Nanobody design against a Comamonas ABM domain-containing protein

Target sequence: MVCSAHPRRPGLTEPLNLIVTLQPRAGCLPDVVSTLTTLAQASRQEAGCLRYDVAVGKELVYLFEAWTDRQALAAHEKEAHFVLGVAALNRLCESQRVEFVEWQGPG

Starting nanobody sequence: QVQLVESGGGLVQAGGSLRLSCAVSGRTFFVNFSGWFRQAPGKEREFVAGIDWFNGKTYVADSAKGRFTISRDNAKNSVYLQMDSLKPEDTALYYCAAVRYLGGFSYDEESEYDYWGQGTQVTVSS

Predicted complex (target, then binder):
Amino acid sequence: MVCSAHPRRPGLTEPLNLIVTLQPRAGCLPDVVSTLTTLAQASRQEAGCLRYDVAVGKELVYLFEAWTDRQALAAHEKEAHFVLGVAALNRLCESQRVEFVEWQGPG
Amino acid sequence: QVQLVESGGGLVQAGGSLRLSCAVSGRTFFVNFSGWFRQAPGKEREFVAGIDWFNGKTYVADSAKGRFTISRDNAKNSVYLQMDSLKPEDTALYYCAAVRYLGGFSYDEESEYDYWGQGTQVTVSS
Repeated sequence: MVCSAHPRRPGLTEPLNLIVTLQPRAGCLPDVVSTLTTLAQASRQEAGCLRYDVAVGKELVYLFEAWTDRQALAAHEKEAHFVLGVAALNRLCESQRVEFVEWQGPG
Repeated sequence: QVQLVESGGGLVQAGGSLRLSCAVSGRTFFVNFSGWFRQAPGKEREFVAGIDWFNGKTYVADSAKGRFTISRDNAKNSVYLQMDSLKPEDTALYYCAAVRYLGGFSYDEESEYDYWGQGTQVTVSS
């Protein structure tokens, strides 16, 4: 018997939960928020979207997503609103971080 | 999509230095972690170093610790591997690789990486 030393990734259990952290370029915070607001409106209409919330901090912008499964997330990433939104974010942000999470505690 | 292009490989004498570069283009938003792997002839590909694009935290394999330094330049969408005190054992094809999603992934496991370059050869003569 061979024991696997490879733990399962957090966020691979369904539904899939993501936190996106965005660092806007200098002076671009409002444009990042506007871009994400438009993206959120379209994304919430997708059948597999369970959550798509934008939060604004002092210097960073956060996006909290939930998707029914991996297929739903993959479909989201092919949508025109995603492709256009990400192209805009790529120009407006200095950096980003996208990570799977598991929410803790009562929902 | 995402394209990763390595450069900077070559022939160098033992004790010498090389600086590898990895240019990231296309959907750079999809590149959240970058790593360097290497593969010597007849051996499995192994992790060398990695970097988190957001916070700049680095990870270096024990075999390279103290000799290799990984860095990134967000403005140029590039990752660098500075290799010092090179040994013949460092001879390998060096690959740049990148990860789409973070969260519990194993940075030293090649199966976790979504995007790969074609590699650049490093040859260290004794």

The site spanned the target's strands (including Leu18, Thr21, Leu22 and Glu94 to Phe100), its helices (including Leu73, Glu77, Phe82, Val86, Leu89 and Asn90) and loops around Arg9, Leu60 and Glu102. Residues are numbered sequentially along each chain, not by an antibody scheme. No nanobody here was made or assayed; all structures and binding effects were computed. Each candidate was built from, and compared with, the best design so far, called the reference.

Candidate 1. The nanobody's Phe30 (CDR1) was changed to Tyr and its Phe54 (CDR2) to Pro. Phe30 had rested on target Phe82, and Phe54 on Thr21, Leu60, Ser95, Gln96 and Arg97. The calculation strongly disfavored the pair. Tyr30 kept Phe82 and added Val86, but Pro54 touched only Arg97. The shrunken CDR2 contact was the likelier cause, though the changes were not tested separately.

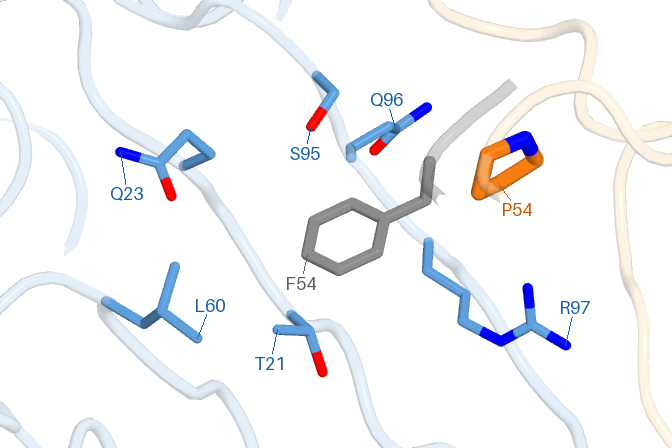
Phe54 to Pro beside target Thr21, Leu60 and Arg97, with the old side chain gray, the new one orange and target residues blue. The close-ups each come from a single predicted structure, whose polar contacts are dashed; the description keeps to bonds found in a majority of the models.

Candidate 2. Arg27 (CDR1) and Leu102 (CDR3) both became Pro. Arg27 had only grazed target Glu77 and Val83, whereas Leu102 lay against Arg97 and Glu99 and hydrogen-bonded, backbone to backbone, with Val98 and Phe100. A large loss was predicted, and no reliable binding pose emerged. Proline lacks a backbone NH, so it may have broken the strand pairing at 102, although Pro27 could also have contributed.

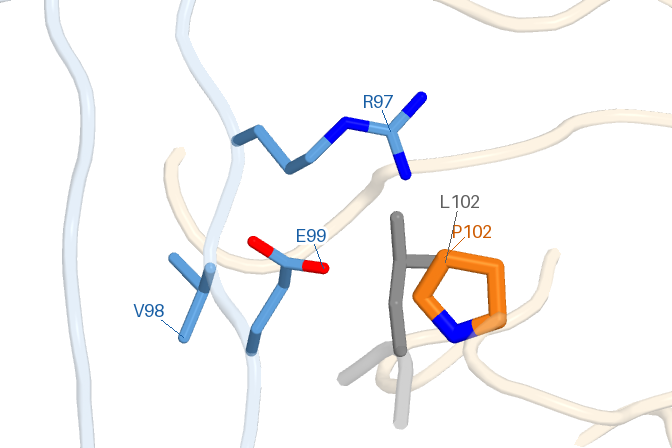
Leu102 to Pro, with target Arg97, Val98 and Glu99.

Candidate 3. Phe29 in CDR1 was changed to Tyr. Its ring had sat among target Leu22, Val86, Leu89 and Gln96, with its backbone hydrogen-bonded to Gln96. This candidate was disfavored by the calculation. Tyr29 lay against Val20, Phe82 and Gln96 instead, without the backbone bond. The added hydroxyl probably fitted the greasy pocket poorly and displaced the ring.

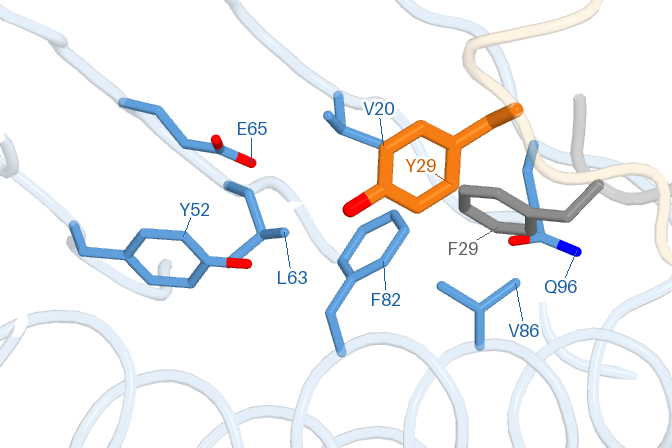
Phe29 to Tyr, with target Val20, Phe82, Val86 and Gln96.

Candidate 4. Phe54, which covered target Thr21, Leu60 and Ser95 to Arg97, was changed to Leu. The result was a large predicted loss. Leu54 retained all these neighbors except Leu60, a small difference for such a drop. A flat aromatic ring may cover this strand surface, and lie along Arg97, better than a branched side chain can.

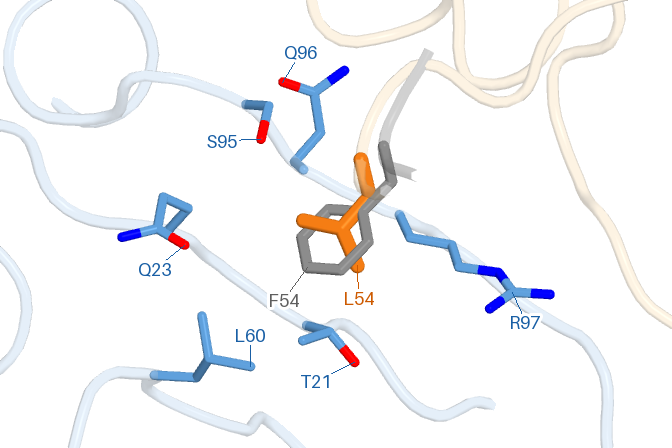
Phe54 to Leu, with target Thr21, Leu60 and Ser95 to Arg97.

Candidate 5. Tyr101 in CDR3 was changed to Asp. The tyrosine had nestled among target Leu18, Leu73, Val98 and Phe100, hydrogen-bonding to Glu77 and, through its backbone, to Arg9. Predicted binding fell sharply, and the nanobody could not be placed with confidence. A short carboxylate would presumably leave this hydrophobic pocket unfilled while bringing negative charge near Glu77.

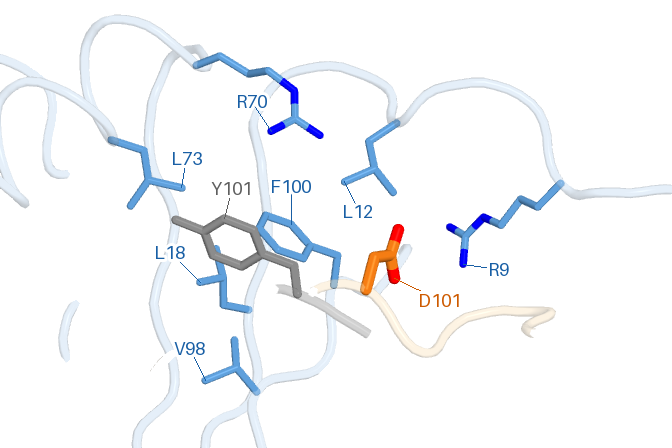
Tyr101 to Asp, with target Arg9, Leu18, Leu73, Val98 and Phe100.

Candidate 6. Phe29 was changed to Val and Trp53 (CDR2) to Arg. Phe29 had filled the pocket formed by target Leu22, Val86 and Leu89, while Trp53 only brushed Ser95. Together they gave a predicted loss. Val29 touched Asn90 and Gln96 and made a backbone hydrogen bond to Asn90, and Arg53 remained peripheral. Valine was probably too short for the pocket, but its effect was not isolated.

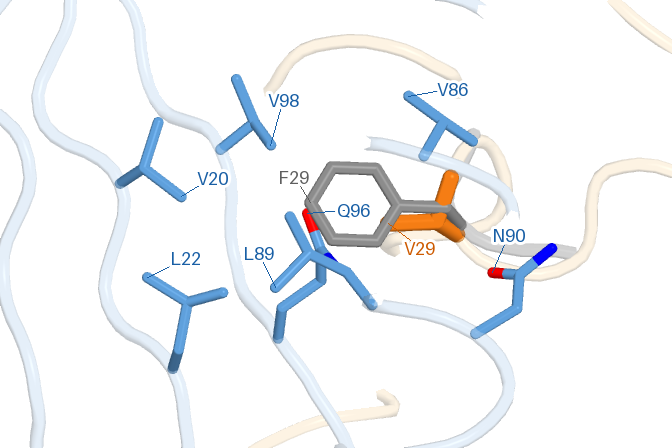
Phe29 to Val, with target Leu22, Val86, Leu89, Asn90 and Gln96.

Candidate 7. Tyr101 became Lys and Leu102 became Ile. The first had occupied the pocket beside target Leu18 and Leu73, and the second had lain along Arg97 and Glu99. The combination was heavily disfavored by the calculation, with no dependable pose. Lysine could in principle pair with Glu77, but it probably could not replace the ring among hydrophobic neighbors. The part played by Ile102 remained unknown.

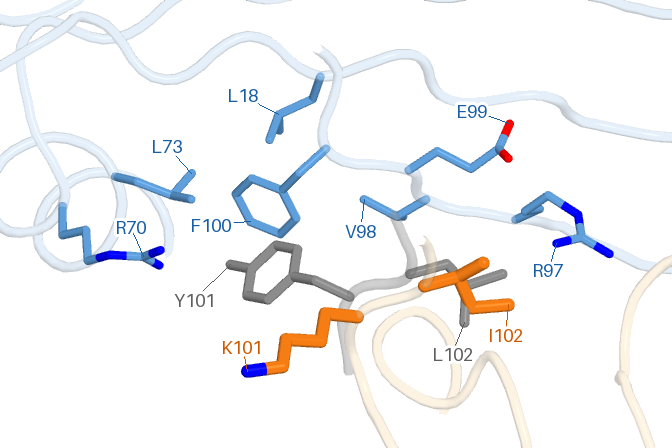
Tyr101 to Lys and Leu102 to Ile, with target Leu18, Leu73 and Arg97 to Phe100.

Candidate 8. Phe29, in contact with target Leu22, Val86, Leu89 and Gln96, was changed to Ile. The calculation favored the reference. Ile29 kept Leu89 and Gln96, added Asn90 and Cys93, and formed backbone hydrogen bonds to Asn90 and Gln96, but it missed Leu22 and Val86. Filling the pocket apparently mattered more than extra contacts at its edge.

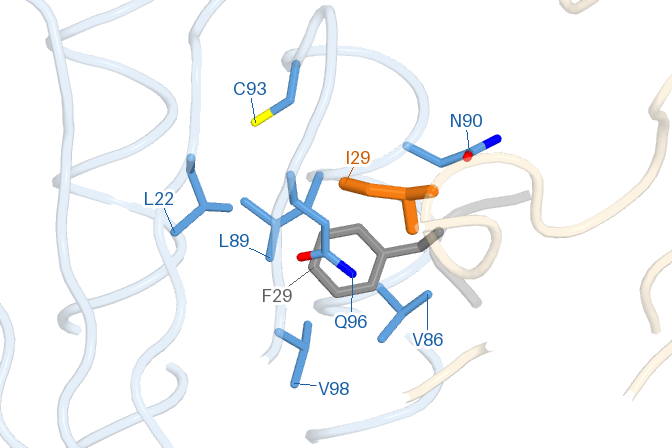
Phe29 to Ile, with target Leu22, Val86, Leu89, Asn90, Cys93 and Gln96.

Candidate 9. Tyr101 was changed to Ile, replacing the side chain that had reached target Leu73 and Glu77. A large predicted loss followed. Ile101 touched Leu18 and Val98 to Phe100, but the Leu73 contact and the hydrogen bonds to Glu77 and Arg9 were gone. Hydrophobicity alone seemed insufficient without tyrosine's length and polar tip.

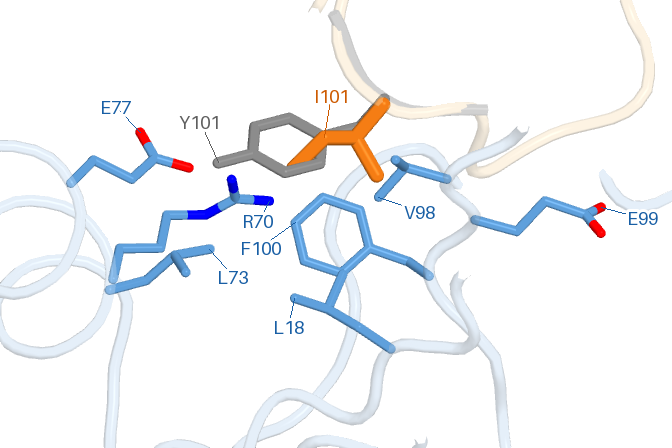
Tyr101 to Ile, with target Leu18, Leu73, Glu77 and Val98 to Phe100.

Candidate 10. Tyr101 and Ser111, both in CDR3, were changed to Pro. Tyr101 had bridged the target's strands and the helix bearing Glu77, whereas Ser111 had no consistent target contact. The calculation came out far against this candidate and gave no trustworthy pose. Losing the tyrosine was probably enough, though either proline might also have distorted the loop.

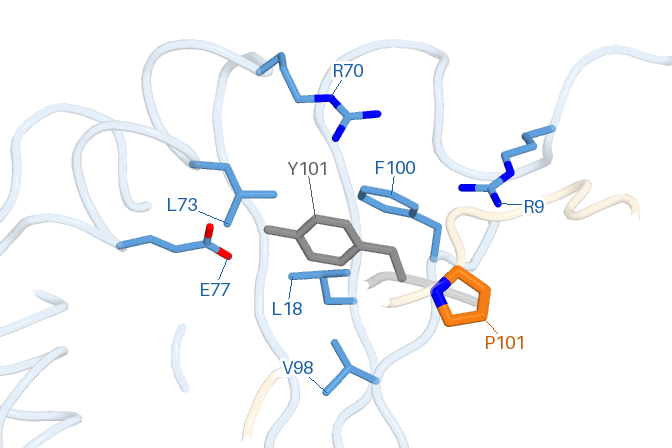
Tyr101 to Pro, overlaid on the reference pose, with target Leu18, Leu73, Glu77 and Phe100.

Candidate 11. Phe54 was changed to Met at the patch formed by target Thr21, Leu60 and Ser95 to Arg97. This was strongly disfavored by the calculation. Met54 reached the same residues as Leu54 had, and the hydrogen bond from nanobody Asn74 to the Glu94 backbone disappeared. A flexible hydrophobic chain did not replace the ring either, suggesting that shape mattered.

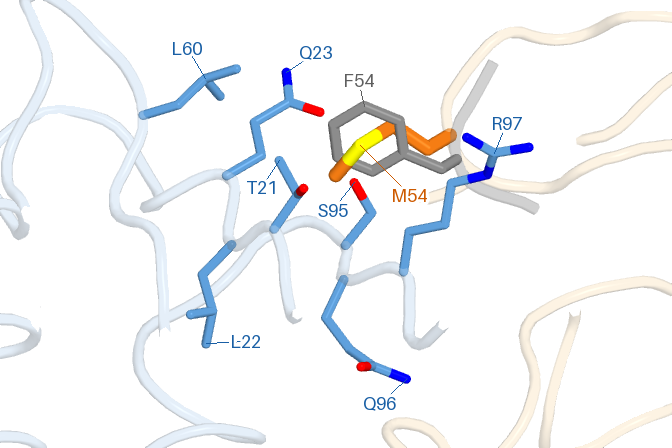
Phe54 to Met, with target Thr21, Leu60 and Ser95 to Arg97.

Candidate 12. Asn32 (CDR1) and Gly103 (CDR3) were both changed to Ser. Asn32 had hydrogen-bonded to target Gln96 and the Val98 backbone and leaned on Val98; Gly103 had lightly touched Arg9, Pro10, Glu99 and Phe100. The outcome was a predicted loss. Ser32 kept only the Val98 backbone bond, Ser103 met Phe100, and nanobody Phe29 lost its hold on Gln96. A weaker network around Gln96 was a plausible cause, but either change could have been responsible.

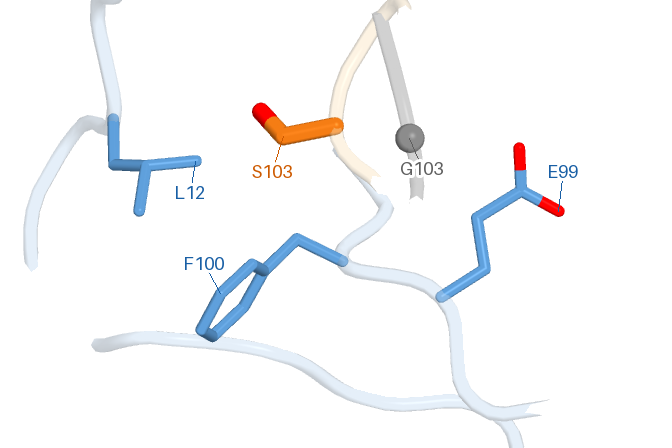
Gly103 to Ser, with target Leu12, Glu99 and Phe100.

Candidate 13. Phe54, whose ring lay against target Arg97 and its strand neighbors, was changed to Arg. The predicted loss was large, and no convincing pose was found. Besides removing the ring, the change would have set a positive charge beside Arg97, perhaps also disturbing that residue's salt bridge with nanobody Asp52.

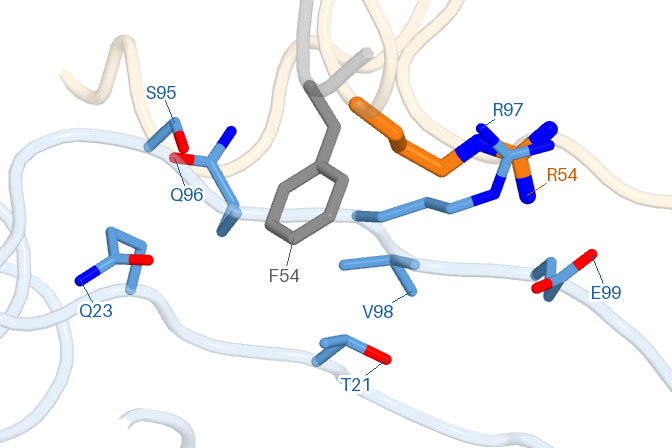
Phe54 to Arg, overlaid on the reference pose, with target Thr21, Gln23 and Ser95 to Glu99.

Candidate 14. In CDR3, Gly104 was changed to Phe and Glu109 to His. Gly104 had only skimmed target Arg9 and Pro10, and Glu109 had no lasting target contact. The calculation favored this candidate, which became the reference with both changes. Phe104 settled against Gly11, Leu12, Phe100, Val101 and Glu102, while His109 made no steady contact. Nanobody Gly103 gained a backbone hydrogen bond to Arg9, and Asn74 lost its bond to Glu94. Covering an unused, largely hydrophobic patch probably explained the gain, though Phe104 was never tested alone.

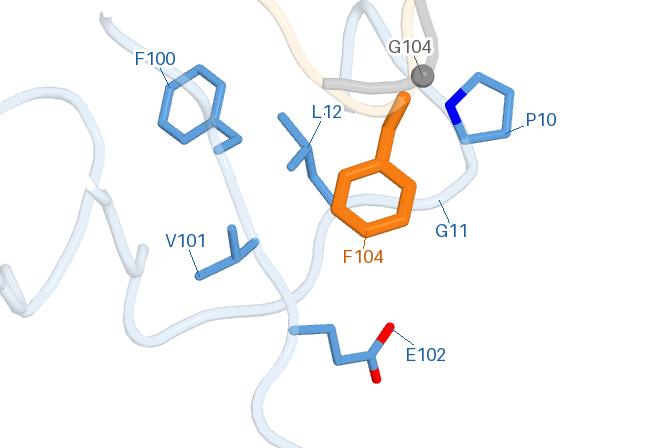
Gly104 to Phe, with target Gly11, Leu12 and Phe100 to Glu102.

Candidate 15. Thr28 in CDR1 was changed to Arg. In the new reference it had been in only faint contact with target Asn90 and Gln96. The change brought a predicted gain and was carried forward. Arg28 was just as loosely engaged, while nanobody Asn32 regained a hydrogen bond to Gln96 that had lapsed, and Phe29 lost a contact with Val98. These small shifts did not clearly explain the result.

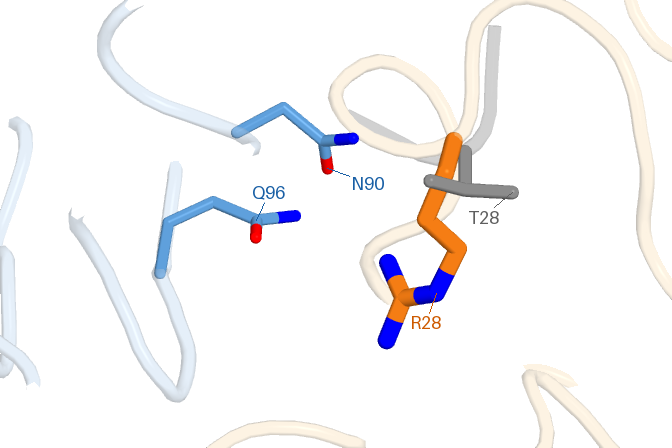
Thr28 to Arg, with target Asn90 and Gln96.

Candidate 16. Phe54, now resting on target Thr21 and Ser95 to Arg97, was changed to Lys. The calculation disfavored it by a wide margin and produced no reliable pose. As with arginine, the likely reasons were the missing ring and a positive charge next to Arg97.

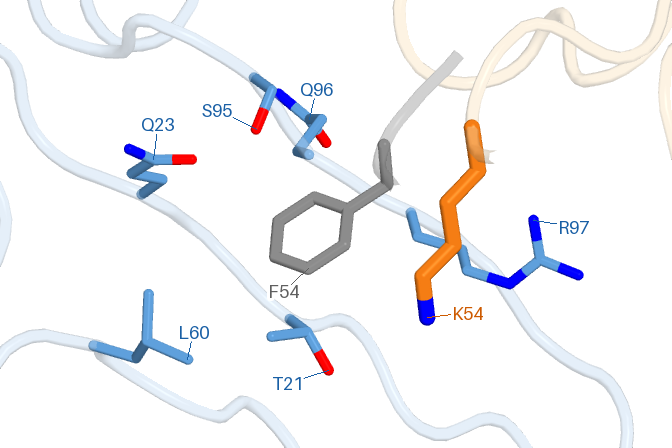
Phe54 to Lys, with target Thr21, Leu60 and Ser95 to Arg97.

The best design was candidate 15, carrying Thr28 to Arg, Gly104 to Phe and Glu109 to His. It was favored over the starting nanobody, and its interface was predicted with confidence.

Final sequence: QVQLVESGGGLVQAGGSLRLSCAVSGRRFFVNFSGWFRQAPGKEREFVAGIDWFNGKTYVADSAKGRFTISRDNAKNSVYLQMDSLKPEDTALYYCAAVRYLGFFSYDHESEYDYWGQGTQVTVSS

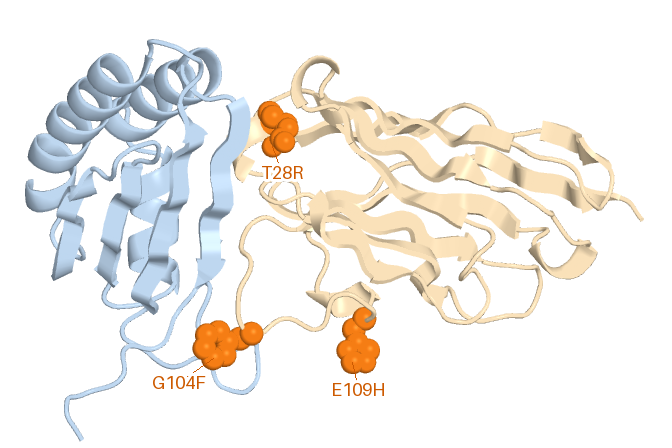
The final complex, with the target pale blue, the nanobody pale orange and side chains that differ from the start as orange spheres.

For this target, the predictions favored aromatic side chains at the main anchors. Nanobody position 29 did best with Phe in the pocket of target Leu22, Val86 and Leu89, and position 54 with Phe over Thr21 and Ser95 to Arg97. Position 101 did best with Tyr, which combined hydrophobic packing with a hydrogen bond to Glu77. Phe104, introduced alongside His109, extended the interface toward Leu12 and Val101. Arg was preferred to Thr at 28, for no clear structural reason.

Around these anchors, the favored design kept nanobody Val31, Asn32 and Leu102 hydrogen-bonded along the target's Gln96 to Phe100 strand. It also retained salt bridges from nanobody Asp52, Arg100 and Glu112 to target Arg97, Glu77 and Arg9, respectively, though these were never varied. The predictions argued against aliphatic replacements at 29, 54 or 101, a ring hydroxyl at 29, positive charge at 54 and charge at 101. Proline at 54, 101 or 102 also looked unfavorable, although it was only tried alongside other changes.